# Side-chain substitutions in a minibinder against a cyanobacterial DUF2555 protein

The surface covered by the binder was a largely helical patch of a DUF2555 domain-containing protein from Cyanobacteriota, where aromatic and aliphatic side chains lay among charged and polar ones. Every structure here was predicted, and every judgement of binding was drawn from those predictions without measurement.

Target sequence: MKALHFSRQEIEKITDTELAALATRLEQDEYTSPFEGLQDWHLLRAIAFQRPEMIEPYLYLLDLEAYDEA

Starting sequence of the 85-residue minibinder: SSPEEEFAEYIIEKYRENGYEVAMEELKNKIEELLRKIKEKGIDTKGAEKPLRKFVNELDLDNLSEEEAKERFELVFSILMSMLQ

The binder's third and fourth helices lay across target Pro34, Phe35, Leu38 and Trp41, and also reached Asp29, Gln39, His42 and Arg45. Each design was made from, and compared with, the template, meaning the best design up to that point.

## 1. S82Y

S82Y placed tyrosine on helix 4, where serine had only grazed target Arg45. The modelled interface deteriorated, and the starting template stood. The binder could not be placed reliably, perhaps because the ring was too bulky for this site.

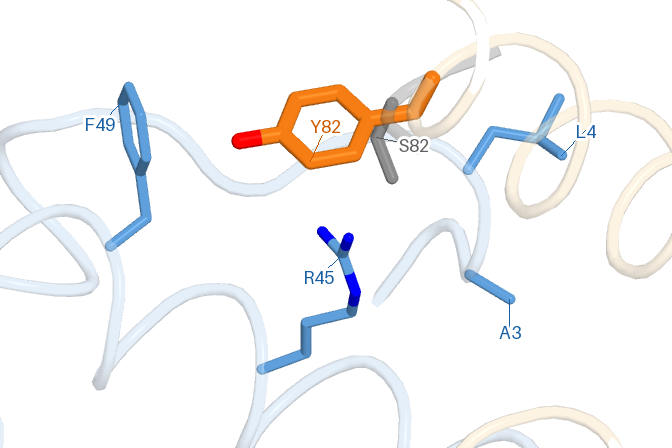
S82Y, with the old side chain in gray, the new one in orange, and target Ala3, Leu4, Arg45 and Phe49 in blue. Each close-up shows one of several predicted models, with close polar atoms joined by dashes; only those that persist from model to model count as bonds in the text.

## 2. R72I and I79L

On helix 4, R72I replaced an arginine resting on target Phe35, and I79L an isoleucine touching target Leu38, Trp41 and His42. Together they made the modelled interface deteriorate, and neither was kept. The predicted arrangement was uncertain, and the two effects could not be separated.

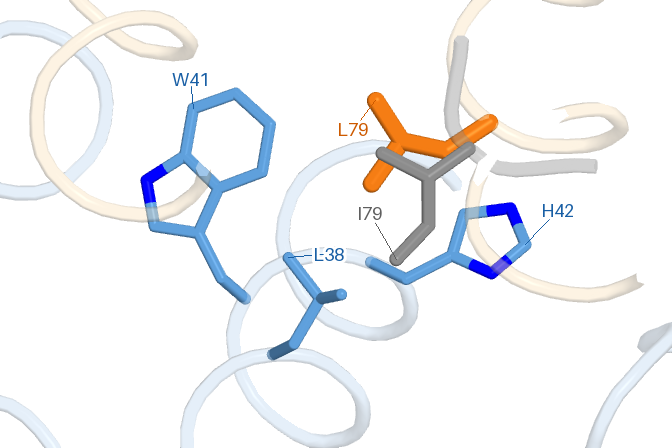
I79L beside target Leu38, Trp41 and His42.

## 3. A48Y and M83Q

A48Y enlarged a helix 3 alanine lying against target Trp41, while M83Q replaced a helix 4 methionine against target Arg45. The pair was discarded after the modelled interface deteriorated. No dependable complex emerged. Crowding by tyrosine or loss of methionine's nonpolar contact could have been responsible.

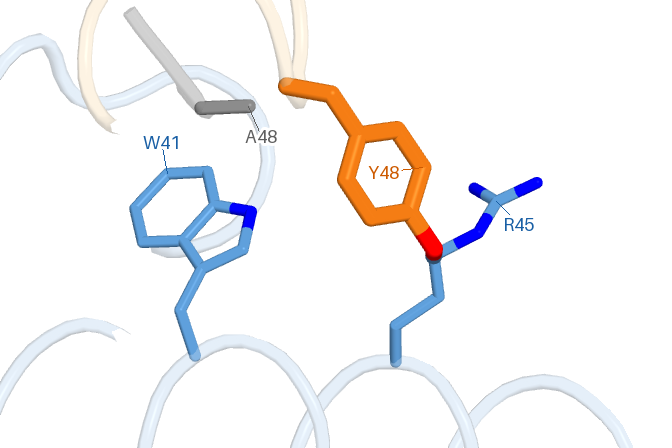
A48Y with target Trp41 and Arg45.

## 4. R72Q

R72Q exchanged the helix 4 arginine on target Phe35 for a shorter, neutral glutamine. The modelled interface improved, and this design became the template.

Gln72 still touched Phe35. Binder Phe55 gained contact with target Pro34 and binder Leu75 with target Leu4, while binder Pro51 and Lys54 parted from target Leu38 and Pro34, respectively. Removing a long, charged side chain may have let the helices settle more favorably.

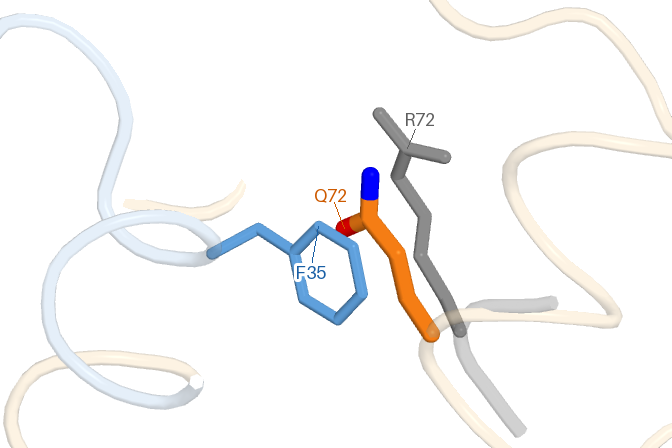
R72Q next to target Phe35.

## 5. P51R and S78V

P51R replaced a helix 3 proline that now touched target Trp41, and S78V a helix 4 serine against target Leu4. With both in place the modelled interface improved, so both were carried forward.

Arg51 stayed on Trp41 and formed a salt bridge with target Asp29, while Val78 reached target His5 as well as Leu4. Binder Asp44 met target Leu64, the backbone hydrogen bond of binder Gly47 moved from target Trp41 to Asp63, and binder Ile79 left Trp41. Charge pairing, added nonpolar surface and removal of a helical proline were all plausible contributors.

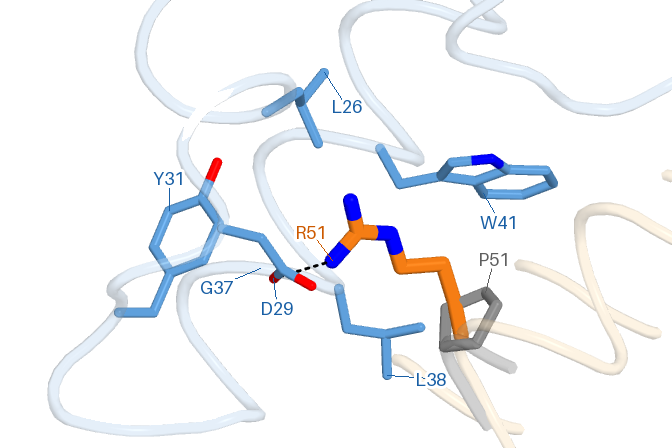
P51R among target Leu26, Asp29, Tyr31, Gly37, Leu38 and Trp41.

## 6. L75P

L75P introduced proline into helix 4, where leucine had nestled among target Phe35, Leu38, Gln39 and His42. The modelled interface deteriorated sharply, and leucine stayed. The prediction gave no trustworthy placement. Proline lacks the amide hydrogen needed for helical hydrogen bonding, so it probably distorted the helix while also removing central packing.

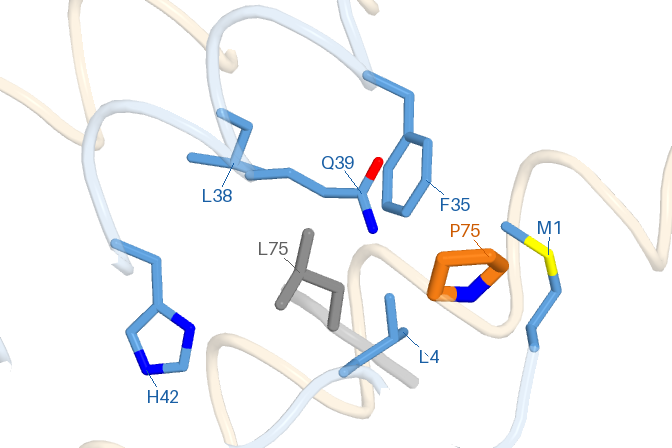
L75P amid target Leu4, Phe35, Leu38, Gln39 and His42.

## 7. E71Y and I79Y

Two tyrosines entered helix 4: E71Y at a glutamate touching target Phe35, and I79Y at the isoleucine touching target Leu38 and His42. A large deterioration of the modelled interface followed, and the template was retained. The binder's position became uncertain, and this design alone could not show which ring was responsible.

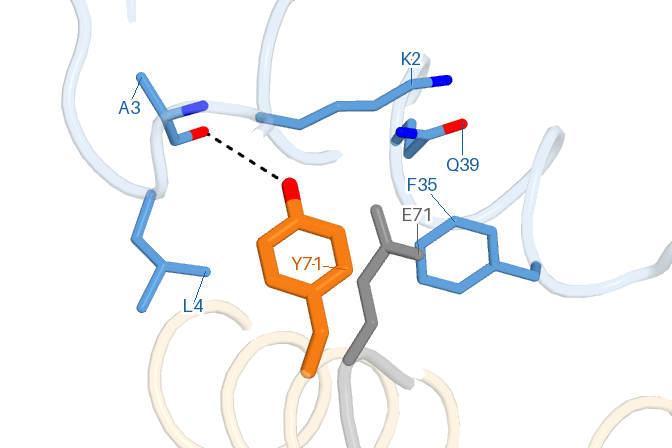
E71Y near target Lys2, Ala3, Leu4, Phe35 and Gln39.

## 8. K46R

K46R conserved the positive charge of a helix 3 lysine in contact with target Ala66. The modelled interface was essentially unchanged, and the substitution was not adopted. Arginine merely brushed target Asp63, Glu65 and Ala66, apparently gaining no firm pairing with either acid.

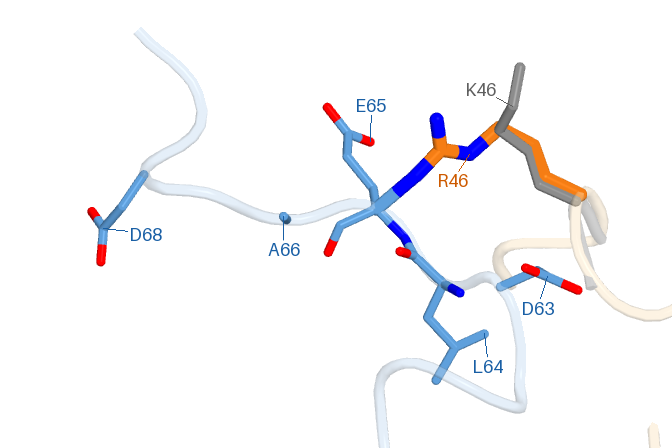
K46R alongside target Asp63, Leu64, Glu65, Ala66 and Asp68.

## 9. I79Y

I79Y was next made alone, replacing the helix 4 isoleucine against target Leu38 and His42. The modelled interface deteriorated severely, so isoleucine remained. No reliable complex was predicted, suggesting that a long ring with a polar tip did not fit here. This substitution was sufficient to explain design 7, leaving the effect of E71Y unknown.

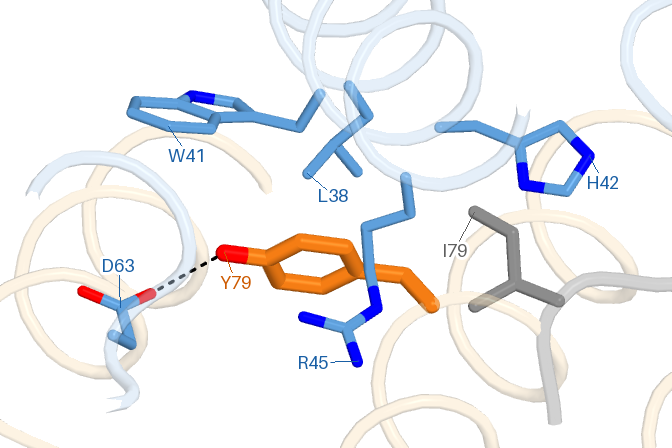
I79Y with target Leu38, Trp41, His42, Arg45 and Asp63.

## 10. L75F

L75F put an aromatic ring in place of the helix 4 leucine contacting target Phe35, Leu38, Gln39 and His42. The modelled interface held steady, and the template kept leucine.

Phe75 preserved those contacts and added target Leu4. Binder Asp44 reached target Glu65, while binder Glu71 lost Phe35. Taken with L75P, this suggested that the site accepted a larger hydrophobic residue provided it suited a helix.

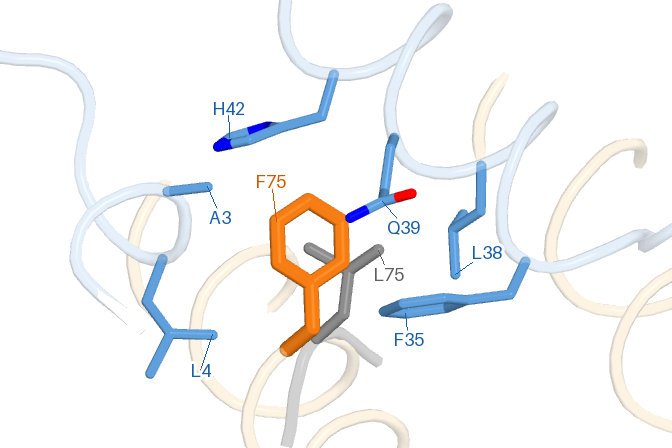
L75F among target Ala3, Leu4, Phe35, Leu38, Gln39 and His42.

## 11. K54N

K54N replaced a helix 3 lysine that lay against target Asp29 and formed a salt bridge with it. The modelled interface neither improved nor deteriorated appreciably, and lysine was retained.

Asn54 only skimmed target Asp29 and Pro34. Binder Lys50 switched its salt bridge from target Asp63 to Glu65, and binder Gly47 lost its backbone bond to Asp63. The bridge from position 54 may have been dispensable because binder Arg51 also paired with Asp29.

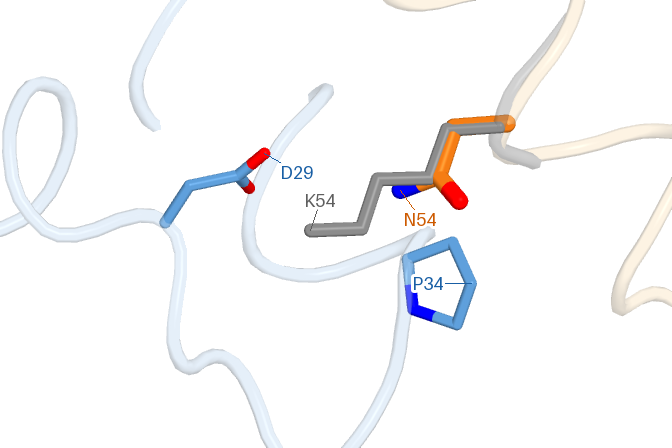
K54N beside target Asp29 and Pro34.

## 12. K50Y and R51L

On helix 3, K50Y replaced a lysine paired with target Asp63, and R51L the arginine that paired with target Asp29 and touched Trp41. The modelled interface came out about level, and neither substitution went forward.

Leu51 still contacted Trp41, while Tyr50 hydrogen-bonded to Asp29 and touched target Glu65. Among other shifts, binder Ile79 regained Trp41. These contacts may have offset the lost salt bridges, so the result did not show whether leucine alone would suffice.

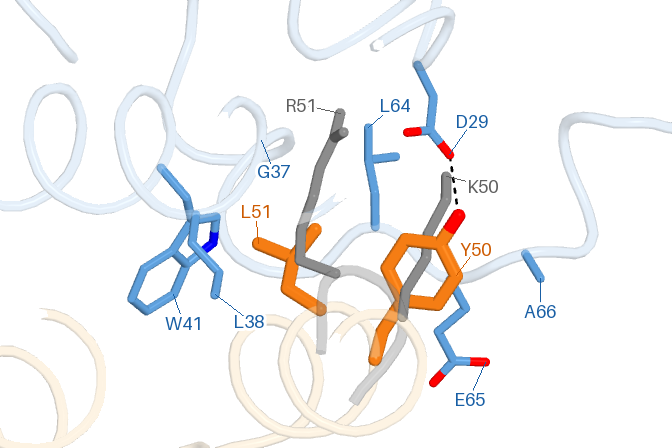
R51L and K50Y with target Asp29, Leu38, Trp41, Leu64 and Glu65.

## 13. A48R

A48R brought a long, charged side chain to helix 3, where alanine had met target Trp41. The modelled interface deteriorated greatly, and the design was set aside. The binder had no well-defined position on the target, plausibly because the space beside the tryptophan ring could not accommodate arginine.

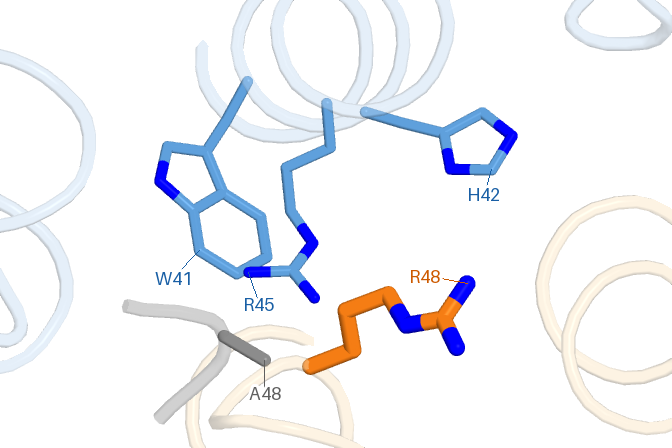
A48R near target Trp41, His42 and Arg45.

## 14. S82G

S82G removed the side chain of a helix 4 serine that, in this template, hydrogen-bonded to target Arg45. This made little difference to the modelled interface, and serine was kept.

Gly82 scarcely reached Arg45, but binder Met83 came into contact with it, while binder Phe55 lost target Pro34. Position 82 thus seemed to tolerate losing its hydrogen bond better than gaining the bulk of tyrosine.

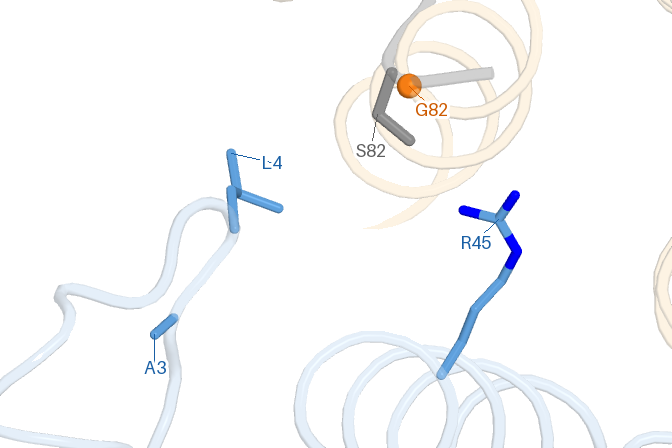
S82G with target Ala3, Leu4 and Arg45.

## 15. A48V

A48V exchanged the helix 3 alanine on target Trp41 for a branched valine. The modelled interface improved, and valine entered the template.

Val48 remained on Trp41, which binder Ile79 now touched again, and binder Lys54 regained target Pro34. The gain came although target Asp63 lost its bonds to binder Gly47 and Lys50 and lay near the like-charged binder Asp44. A modest nonpolar enlargement probably filled a space too tight for arginine, and perhaps for tyrosine.

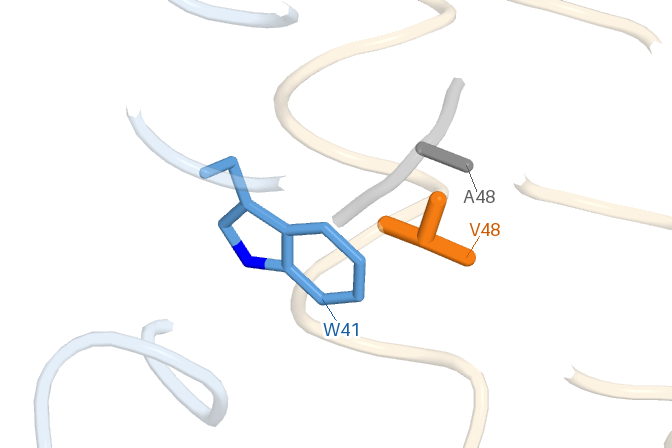
A48V next to target Trp41.

## 16. E58D

E58D shortened a helix 3 glutamate resting against target Pro34. The modelled interface stayed much as it was, and the template was left alone. Asp58 maintained the contact, and binder Phe55 additionally met target Phe35, so the length of this acid appeared to matter little.

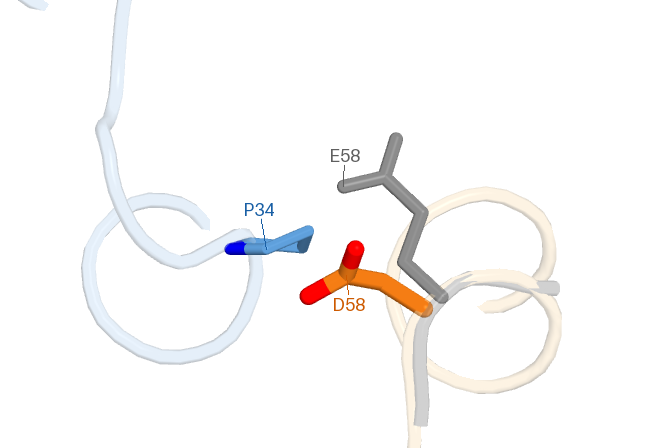
E58D beside target Pro34.

## 17. G47K

G47K added a side chain near the start of helix 3, where glycine had made only faint contact with target Trp41, Leu62, Asp63 and Leu64. The modelled interface improved, and the substitution was kept.

Lys47 lay against target Trp41, Leu61, Leu62 and Asp63 and hydrogen-bonded to the backbone of target Tyr60. The backbones of binder Lys46, Lys47 and Val48 also bonded to Asp63. Lysine's hydrocarbon stem and terminal amine probably suited a site offering both nonpolar surface and backbone carbonyls, helping to secure the target's loop.

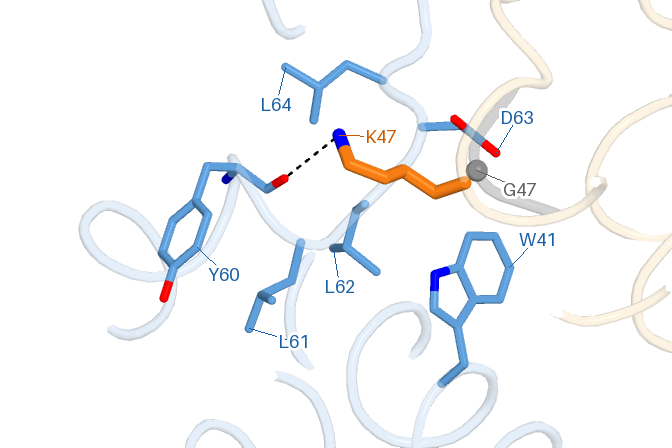
G47K among target Trp41, Tyr60, Leu61, Leu62, Asp63 and Leu64.

## The resulting binder and the target's preferences

Design 17 was the best overall, carrying G47K, A48V, P51R, R72Q and S78V. Its modelled interface had improved greatly over the start and was predicted with confidence.

Final sequence: SSPEEEFAEYIIEKYRENGYEVAMEELKNKIEELLRKIKEKGIDTKKVEKRLRKFVNELDLDNLSEEEAKEQFELVFVILMSMLQ

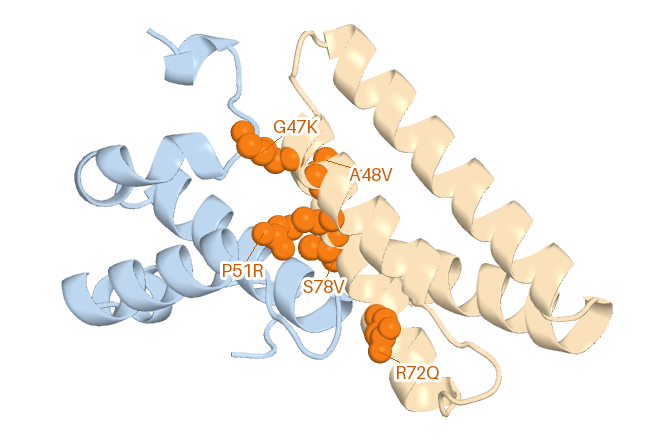
The whole final complex, with the target in pale blue, the binder in pale orange and side chains that differ from the start as orange spheres.

The predictions favored a hydrophobic center, with binder Val48, Leu52, Phe55, Leu75 and Ile79 covering target Phe35, Leu38, Trp41 and His42. Position 48 was best served by a compact nonpolar residue, 75 accepted leucine or phenylalanine, and 79 did best with isoleucine, although leucine was never tested there alone.

Around this center, the models favored lysine at 47 reaching toward target Tyr60 through Asp63, and neutral glutamine at 72 beside target Phe35. Arginine at 51, spanning target Asp29 and Trp41, was favored jointly with valine at 78 against target Leu4 and His5. Binder positions 46, 54 and 58 tolerated the polar alternatives tried, and 82 suited a small residue. The predictions argued most strongly against proline at 75, tyrosine at 79 and arginine at 48, and also disfavored tyrosine at 82.